Substitutions in a nanobody against a Paenibacillus FeS cluster biogenesis domain-containing protein

The target, an FeS cluster biogenesis domain-containing protein from Paenibacillus, has the sequence: MQITMTDGAVEQIKNKLPAGDGELKLAFDTEDCGCAVTGVPTLWITDRPNKQDVRAEGTPIPVWYDKHHELYFEDRMTLDYEPSRGDFVLKSRGQIYNAKMRLVDKRQQH

The starting nanobody, numbered sequentially along its chain, is: QVQLVESGGGLVQAEGSLRLSCLVSGDTFSDSDMGWYRQAPGKQREFVARIYSDGSTSYADSVRGRFTISKDNSKKTLYLQMGSLQPEDTAVYYCRLISRREYWGQGTQVTVSS

Predicted structure:
């Protein structure tokens, strides 16, 4: 699975992760929590990748994703950043997966 | 098969210097993100330094200005140059490589005496 990051997306991610401590994950929330839209991709900062996680190709900053979620995505996508709204955009040639994608820091568990 | 072998650890006096090496075999070195982590006894593993595939670097605040991460693509070796070492830098230091998956070395002991 290949993801192209635009320069704006890379810059914004480095601003949120300046120490380099943490991992970027493209999550596809399939958990029944009742607080998120099932089947909507989200962008997480985590402490470390899970055992099932693999790195997407073509990213200057590593992006992890659960390998079992590959069937929900196309082979080639773009991660963009819209500065006027402060949102990330995940899209392909054929569709927009999420136009209002937030970067959520999941590391704050203490 | 990806293998990471750390070396260069040992005993050093406070304010001394040490260079750690991590030799990588079995994977594409130049396109990989790499880093150094450390773990003191009874503590969690902590981030030390990271070098991204585009050559940019990042450091933990506790080592910024004292440690330098670098790599030599021709030797497939990651380095950590450690200067102004203090007793609190005593730990097992681990090399990390990120390609399709993450890989860890077995670690090298660094001991800083006063």
């Amino acid at each position: 699975m290949q993801i192209t990051m635009t320069d704006g997306a890379v810059e914004q991610i480095k601003n949120k992760l300046p120490a380099g401590d943490g991992e970027l994950k493209l999550a596809f929330d399939t958990e029944d929590c009742g607080c998120a839209v099932t089947g909507v991709p989200t962008l997480w900062i985590t402490d470390r990748p899970n055992k099932q996680d693999v790195r997407a190709e073509g990213t200057p900053i590593p992006v992890w994703y659960d390998k079992h979620h590959e069937l929900y995505f196309e082979d080639r996508m773009t991660l963009d950043y819209e500065p006027s709204r402060g949102d990330f955009v995940l899209k392909s040639r054929g569709q927009i997966y999420n136009a209002k994608m937030r970067l959520v820091d999941k590391r704050q568990q203490h | 098969q990806v293998q990471l072998v750390e070396s260069g650890g040992g005993l050093v006096q406070a304010e001394g210097s040490l260079r750690l090496s991590c030799l990588v075999s079995g994977d594409t070195f130049s396109d990989s993100d790499m880093g150094w982590y450390r773990q003191a006894p009874g503590k969690q593993r902590e981030f030390v330094a990271r070098i991204y595939s585009d050559g940019s670097t990042s450091y933990a605040d506790s080592v910024r200005g004292r440690f330098t991460i670098s790599k030599d693509n021709s030797k497939k070796t990651l380095y950590l140059q450690m200067g102004s070492l203090q007793p609190e830098d005593t730990a097992v230091y681990y090399c990390r490589l990120i390609s399709r998956r993450e890989y860890w070395g077995q670690g090298t002991q660094v001991t800083v005496s006063s």

All structures and binding changes here are computed rather than measured, with each outcome reflecting how a structure prediction model rates the variant's interface.

The first design makes two substitutions in the nanobody's CDR2, D54Y and S58Y. Asp54 forms a salt bridge with target Lys14, and Ser58 hydrogen-bonds to the backbone of the target loop at Pro18, Ala19 and Gly20. The pair appears to impair predicted binding, and the variant cannot be placed reliably on the target. Losing the charge pair or crowding the loop with a ring could each be responsible.

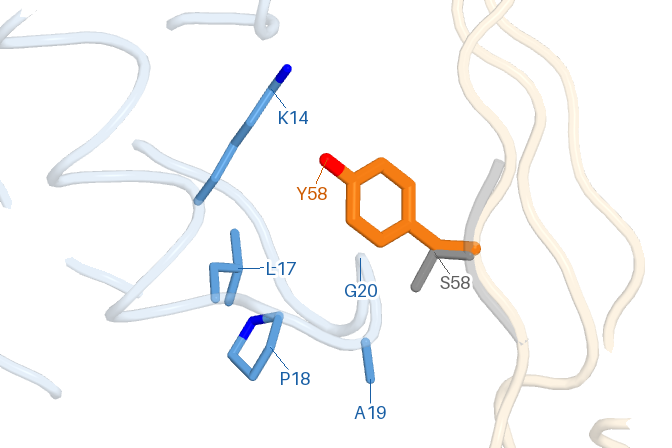
S58Y beside target Lys14 and Leu17 to Gly20, with the old side chain in gray, the new one in orange and target residues in blue. Only one of the repeated predictions is pictured each time, with dashes for its possible hydrogen bonds; the text goes by what most predictions agree on, which may be fewer bonds.

R100S changes CDR3. Arg100 lies against target Val54, hydrogen-bonds to the Arg55 backbone and to Tyr65, and forms a salt bridge with Glu70. The variant is expected to bind far less tightly than the working design, which is the best so far and at this point the starting sequence. Its position on the target is uncertain. Serine keeps the backbone groups, so the loss probably comes from removing arginine's reach and charge.

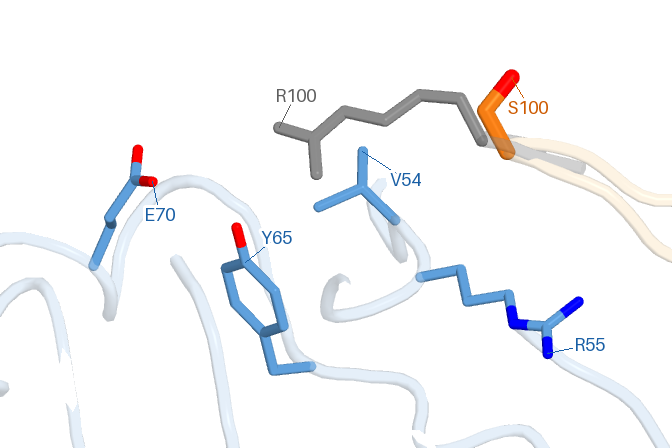
R100S with target Val54, Arg55, Tyr65 and Glu70.

The next design combines Y59F in CDR2 with I98R in CDR3. Tyr59 only grazes target Ala19, while Ile98 rests on target Pro62 and Trp64. Against the working design, its predicted binding is judged much worse, with no dependable model of the complex. Putting a charge on a nonpolar patch seems a likelier cause than removing a peripheral hydroxyl, though the two are not separated.

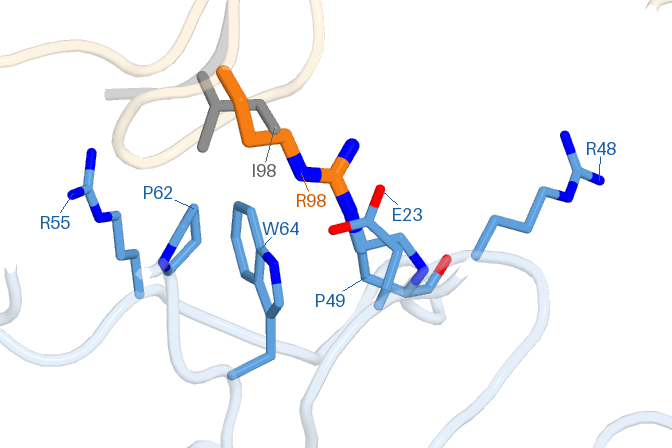
I98R among target Glu23, Arg55, Pro62 and Trp64.

R101Q and E102W alter neighbors in CDR3. Arg101 touches target Val54, and Glu102 lies against target Pro49 and Trp64. Together they appear to impair modelled binding severely, leaving the arrangement of the two chains unresolved. Tryptophan may be too bulky here, or glutamine may cover Val54 poorly.

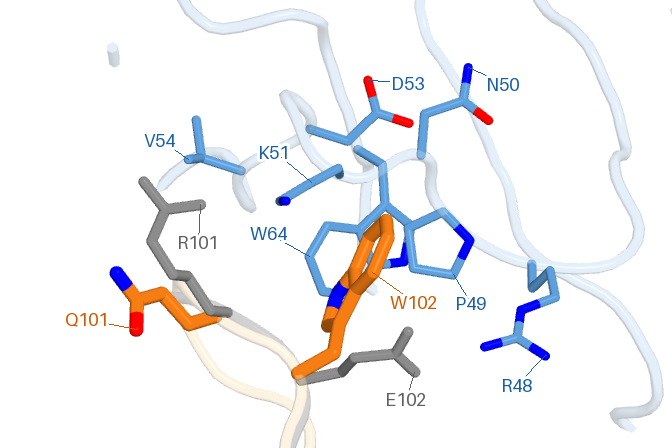
E102W and R101Q laid onto the earlier design's pose, near target Arg48, Pro49, Val54 and Trp64.

Another design pairs S58G with I98Y, replacing the serine bonded to the target's Pro18 to Gly20 backbone and the isoleucine on target Pro62 and Trp64. This variant is predicted to bind much less tightly than the working design, and it finds no convincing fit. Glycine could loosen CDR2, while tyrosine may overfill the space that isoleucine occupies.

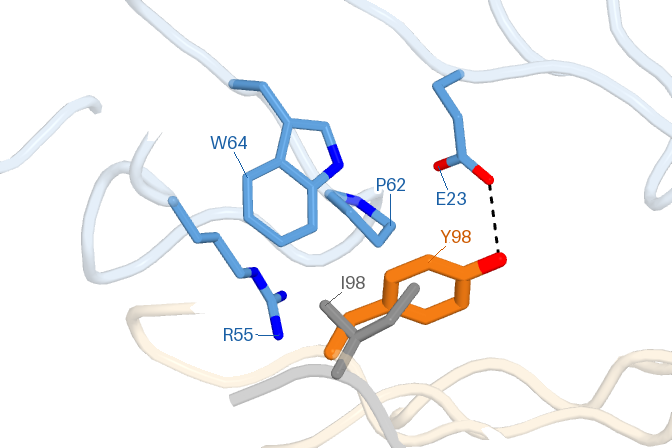
I98Y with target Glu23, Arg55, Pro62 and Trp64.

R100L puts a hydrophobic side chain in place of the arginine that contacts target Val54, Arg55, Tyr65 and Glu70. Its computed binding is judged far worse than the working design's, and its placement is unreliable. Leucine could in principle still cover Val54, so this result and R100S together suggest that arginine's charged, hydrogen-bonding tip matters.

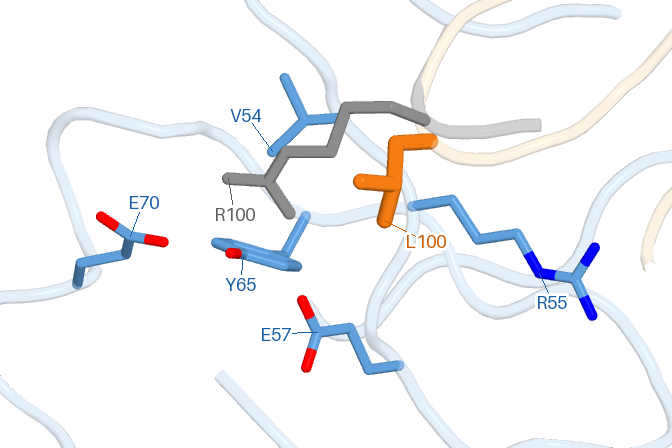
R100L laid onto the earlier design's pose, near target Val54, Arg55, Tyr65 and Glu70.

D33F and R100E come next. Asp33, in CDR1, sits against target Pro62, and Arg100 supplies the salt bridge to target Glu70. The combination appears to weaken predicted binding, again without a trustworthy complex. Glutamate would face a like charge on Glu70, which fits a loss. The available contacts do not explain why the drop is smaller than with serine or leucine at position 100.

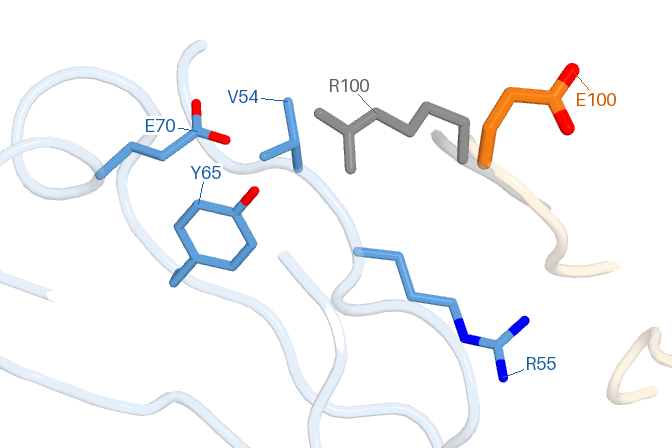
R100E with target Val54, Arg55, Tyr65 and Glu70.

S56Y replaces a CDR2 serine that hydrogen-bonds to Lys14, on a target helix. The variant is expected to bind far more weakly than the working design, and the model cannot settle on how it docks. Tyrosine also has a hydroxyl, but carries it much farther from the backbone, so it probably cannot meet the lysine in the same way.

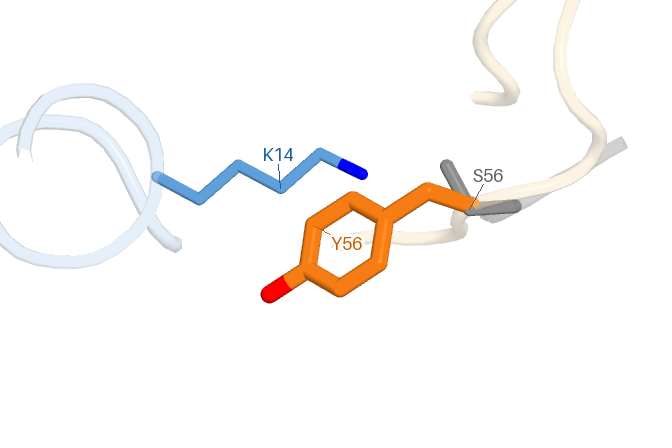
S56Y beside target Lys14.

S58R changes only the serine that bonds to the backbone of target Pro18, Ala19 and Gly20. Compared with the working design, predicted binding is rated much worse, and no clear binding arrangement emerges. A long side chain may not fit so close to the loop, and its positive charge could be unwelcome near target Lys14.

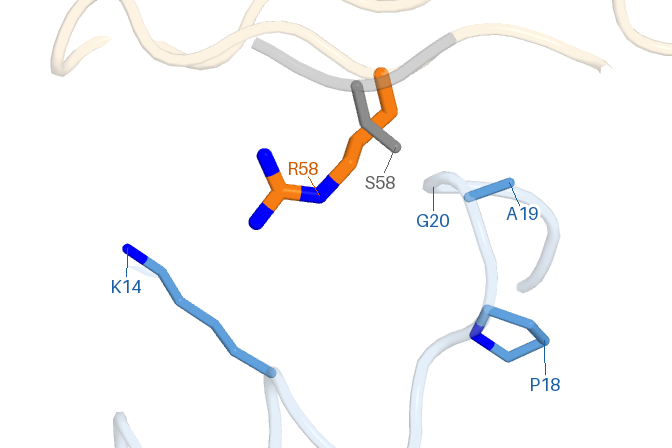
S58R with target Lys14, Pro18, Ala19 and Gly20.

S58A removes from the same serine the hydroxyl available for bonding to that target loop. It appears to improve predicted binding and becomes the working design. Ala58 gives up the hydrogen bonds and instead nestles against target Ala19. Small size therefore seems more important here than polarity, consistent with the losses in designs carrying tyrosine or arginine. The glycine variant has no side chain to offer Ala19, though it also carries I98Y.

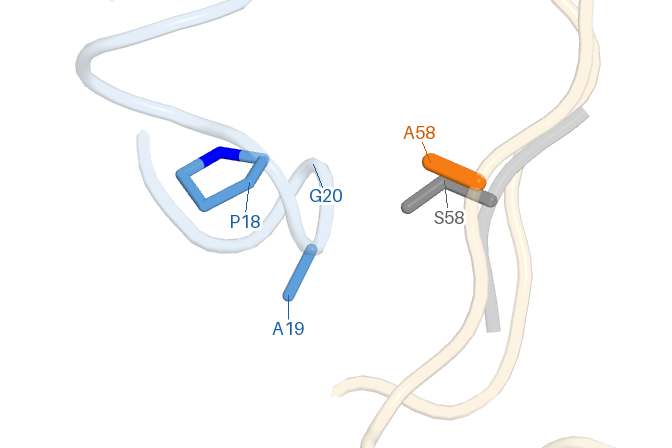
S58A with target Pro18, Ala19 and Gly20.

With Ala58 in place, the next design adds R50N and Y52L in CDR2. Arg50 forms a salt bridge with target Glu23 and hydrogen-bonds to the backbone at Gly20 and Gly22, while Tyr52 leans on target Pro62. The variant is predicted to bind far less tightly than the working design, with its orientation left in doubt. Aromatic rings fit well against prolines, so losing Tyr52 is one plausible cause, but the effect of Asn50 cannot be separated from it.

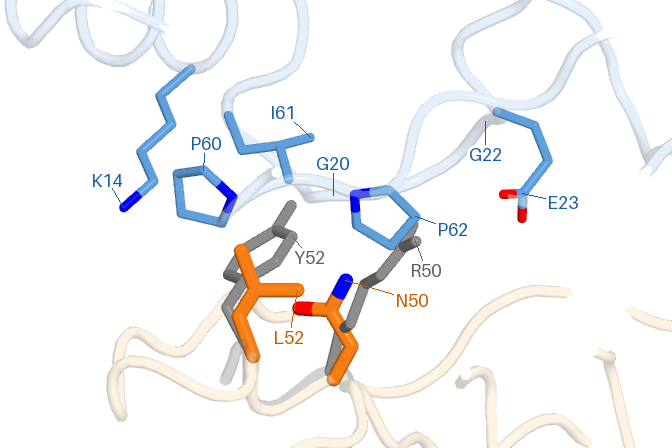
Y52L and R50N laid onto the earlier design's pose, near target Lys14, Gly20, Glu23 and Pro60 to Pro62.

D54Y and I98R now appear together. Asp54 pairs with target Lys14, and Ile98 in the working design contacts target Arg55 as well as Pro62 and Trp64. Modelled binding is judged much worse than the working design's, and the complex is poorly defined. The variant gives up a salt bridge and brings a positive charge close to Arg55. Both substitutions have now featured in two losses, although neither is tested alone.

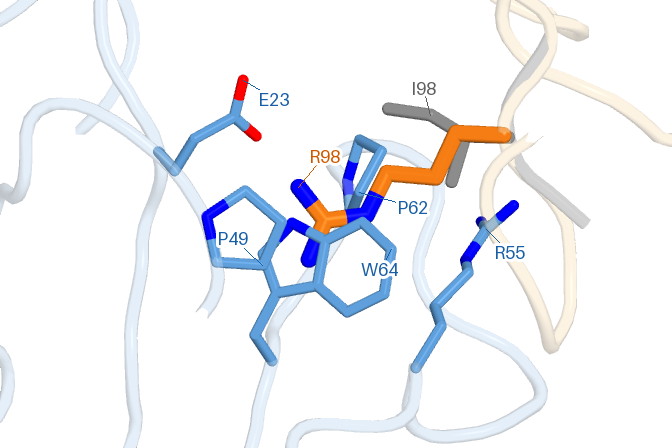
I98R laid onto the earlier design's pose, near target Glu23, Arg55, Pro62 and Trp64.

I98V and R101Y shorten the isoleucine on target Arg55, Pro62 and Trp64 and replace the arginine on target Val54. The pair appears to strengthen predicted binding, and both join Ala58 in the working design. Val98 keeps the same partners and adds a hydrogen bond from its backbone to Arg55, while Tyr101 lies against Val54.

Elsewhere, nanobody Tyr52 gains contact with target Ile61, and nanobody Asp54 with target Pro60. There are apparent costs too: nanobody Glu102 comes near the like charge of target Glu23, and Arg100 loses its side-chain hydrogen bonds to target Tyr65 and the Arg55 backbone. A smaller residue at 98 may let CDR3 settle closer, and a ring at 101 may cover Val54 better, but neither can be credited alone.

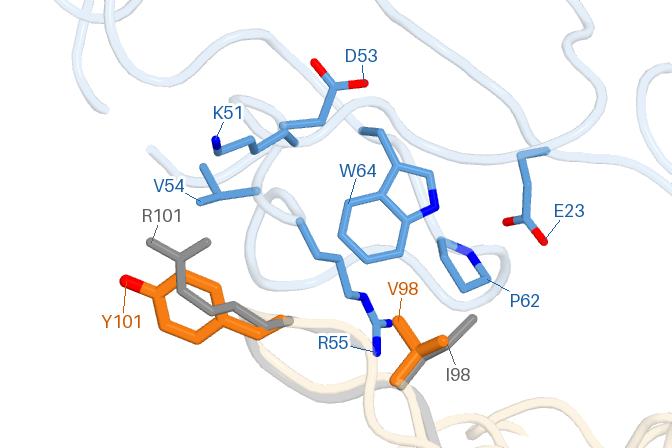
I98V and R101Y with target Val54, Arg55, Pro62 and Trp64.

Y52M and S99R follow. Tyr52 now spans target Lys14, Ile61 and Pro62, whereas Ser99 in CDR3 only brushes target Arg55. This variant is expected to bind much less tightly than the working design and cannot be positioned with any certainty. Methionine lacks tyrosine's flat face, as leucine does, and Arg99 may be repelled by Arg55. Either could account for the result.

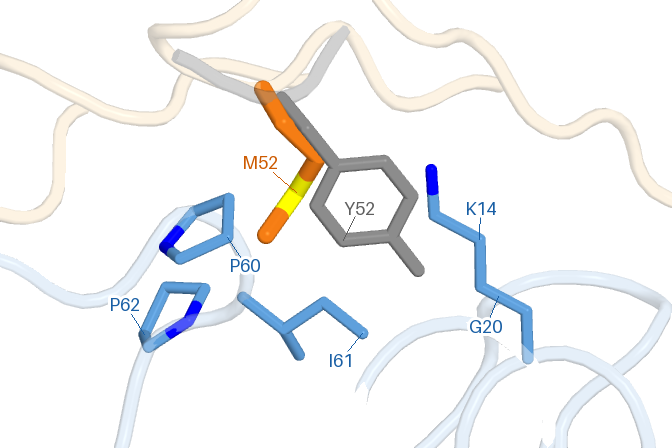
Y52M laid onto the earlier design's pose, near target Lys14 and Pro60 to Pro62.

The next design combines D33R with R100L. Asp33 touches target Pro62, and Arg100 retains its contact with target Val54, its backbone pairing with Arg55 and its salt bridge to Glu70. Predicted binding is judged far worse than the working design's, with no reliable docking. R100L alone already gives a large loss in the starting sequence, so this says little about arginine at 33.

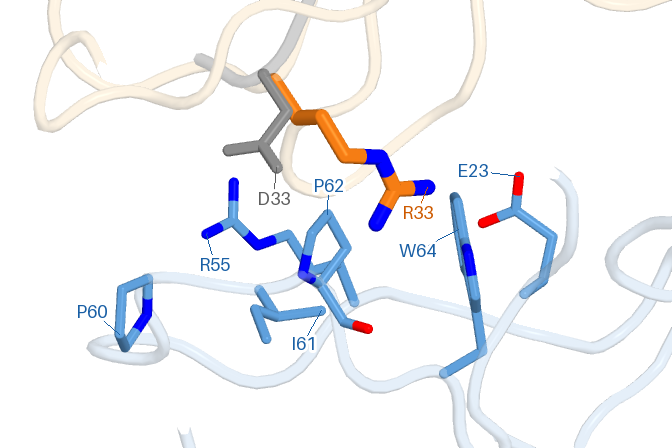
D33R laid onto the earlier design's pose, near target Glu23, Arg55, Pro62 and Trp64.

D33S and R50H replace the aspartate on target Pro62 and the arginine that bonds to target Gly20, Gly22 and Glu23. They appear to improve computed binding, and both enter the working design. Ser33 stays against Pro62, while His50 loses arginine's polar bonds and only skims target Ala19. Nanobody Tyr52 gains contact with target Pro60, nanobody Ser53 gains a hydrogen bond to the target Thr59 backbone, and framework Phe47 loses touch with target Asp21.

The smaller side chains may let CDR2 sit better along the target's Thr59 to Pro62 loop, although their separate effects are unknown. Arg50's salt bridge is evidently dispensable in this setting, which casts more suspicion on Y52L in the earlier R50N design.

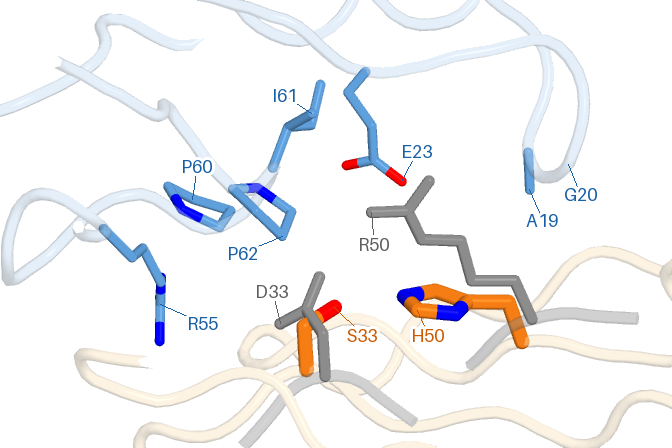
D33S and R50H with target Ala19, Gly20, Glu23 and Pro62.

R96H and S99D both change CDR3. Arg96 forms a salt bridge with target Glu23, and Ser99 makes only light contact with target Arg55. The variant is predicted to bind far less tightly than the working design, and its placement is uncertain. Histidine is shorter and mostly neutral, so with Arg50 already gone, Glu23 may be left without a positive partner. Asp99 could also contribute.

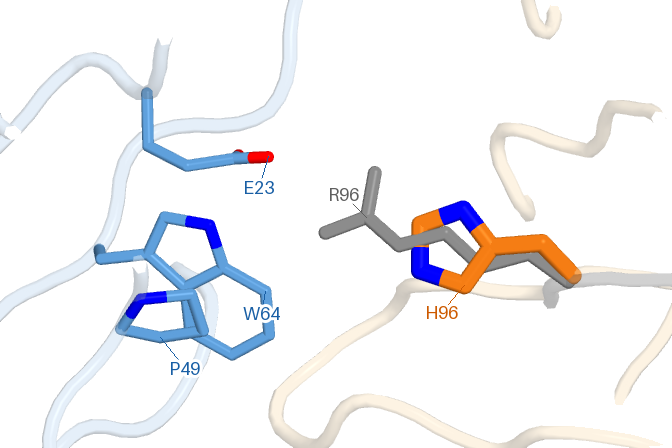
R96H laid onto the earlier design's pose, near target Glu23, Pro49 and Trp64.

The best design overall carries D33S, R50H, S58A, I98V and R101Y. Its interface is modelled with confidence, and its predicted binding is far better than that of the starting nanobody.

Its sequence is: QVQLVESGGGLVQAEGSLRLSCLVSGDTFSDSSMGWYRQAPGKQREFVAHIYSDGSTAYADSVRGRFTISKDNSKKTLYLQMGSLQPEDTAVYYCRLVSRYEYWGQGTQVTVSS

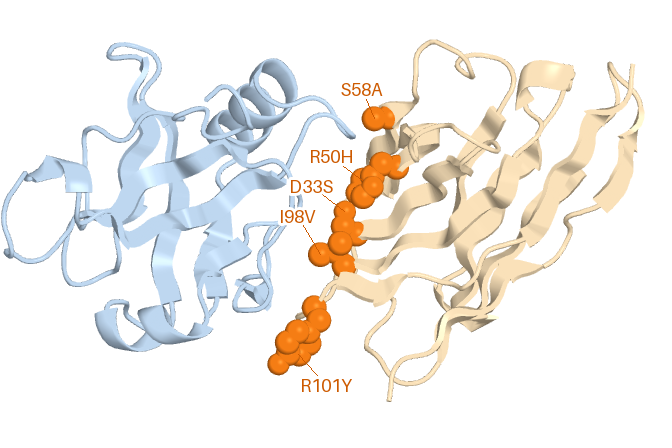
The whole final complex, with the target in pale blue, the nanobody in pale orange and the side chains that differ from the start as orange spheres.

The predictions favor a binder that covers the target's nonpolar surface closely and meets the charges around it. In CDR3, that means a compact hydrophobic residue such as Val98 on target Pro62 and Trp64, with backbone hydrogen bonds from positions 98 and 100 to target Arg55. Arg100 is the best supported side chain, reaching target Glu70 and sharing Val54 with Tyr101. The favored design also pairs Arg96 with target Glu23 and Glu102 with target Arg48.

In CDR2, the predictions favor aromatic Tyr52 against target Lys14, Pro60 and Ile61, with the short polar side chains of Asp54 and Ser56 meeting Lys14 and Ser53 bonding to the Thr59 backbone. Small residues suit position 58, near the target Ala19 and Gly20 that framework Phe47 covers, and position 33, on target Pro62. Position 50 can do without its salt bridge.

The clearest things to avoid, each shown by a single substitution, are serine or leucine at 100, tyrosine at 56 and arginine at 58. Paired substitutions also argue, less firmly, against large residues at 33, 98 or 102, against a charge at 99, and against giving up Tyr52, Asp54 or Arg96.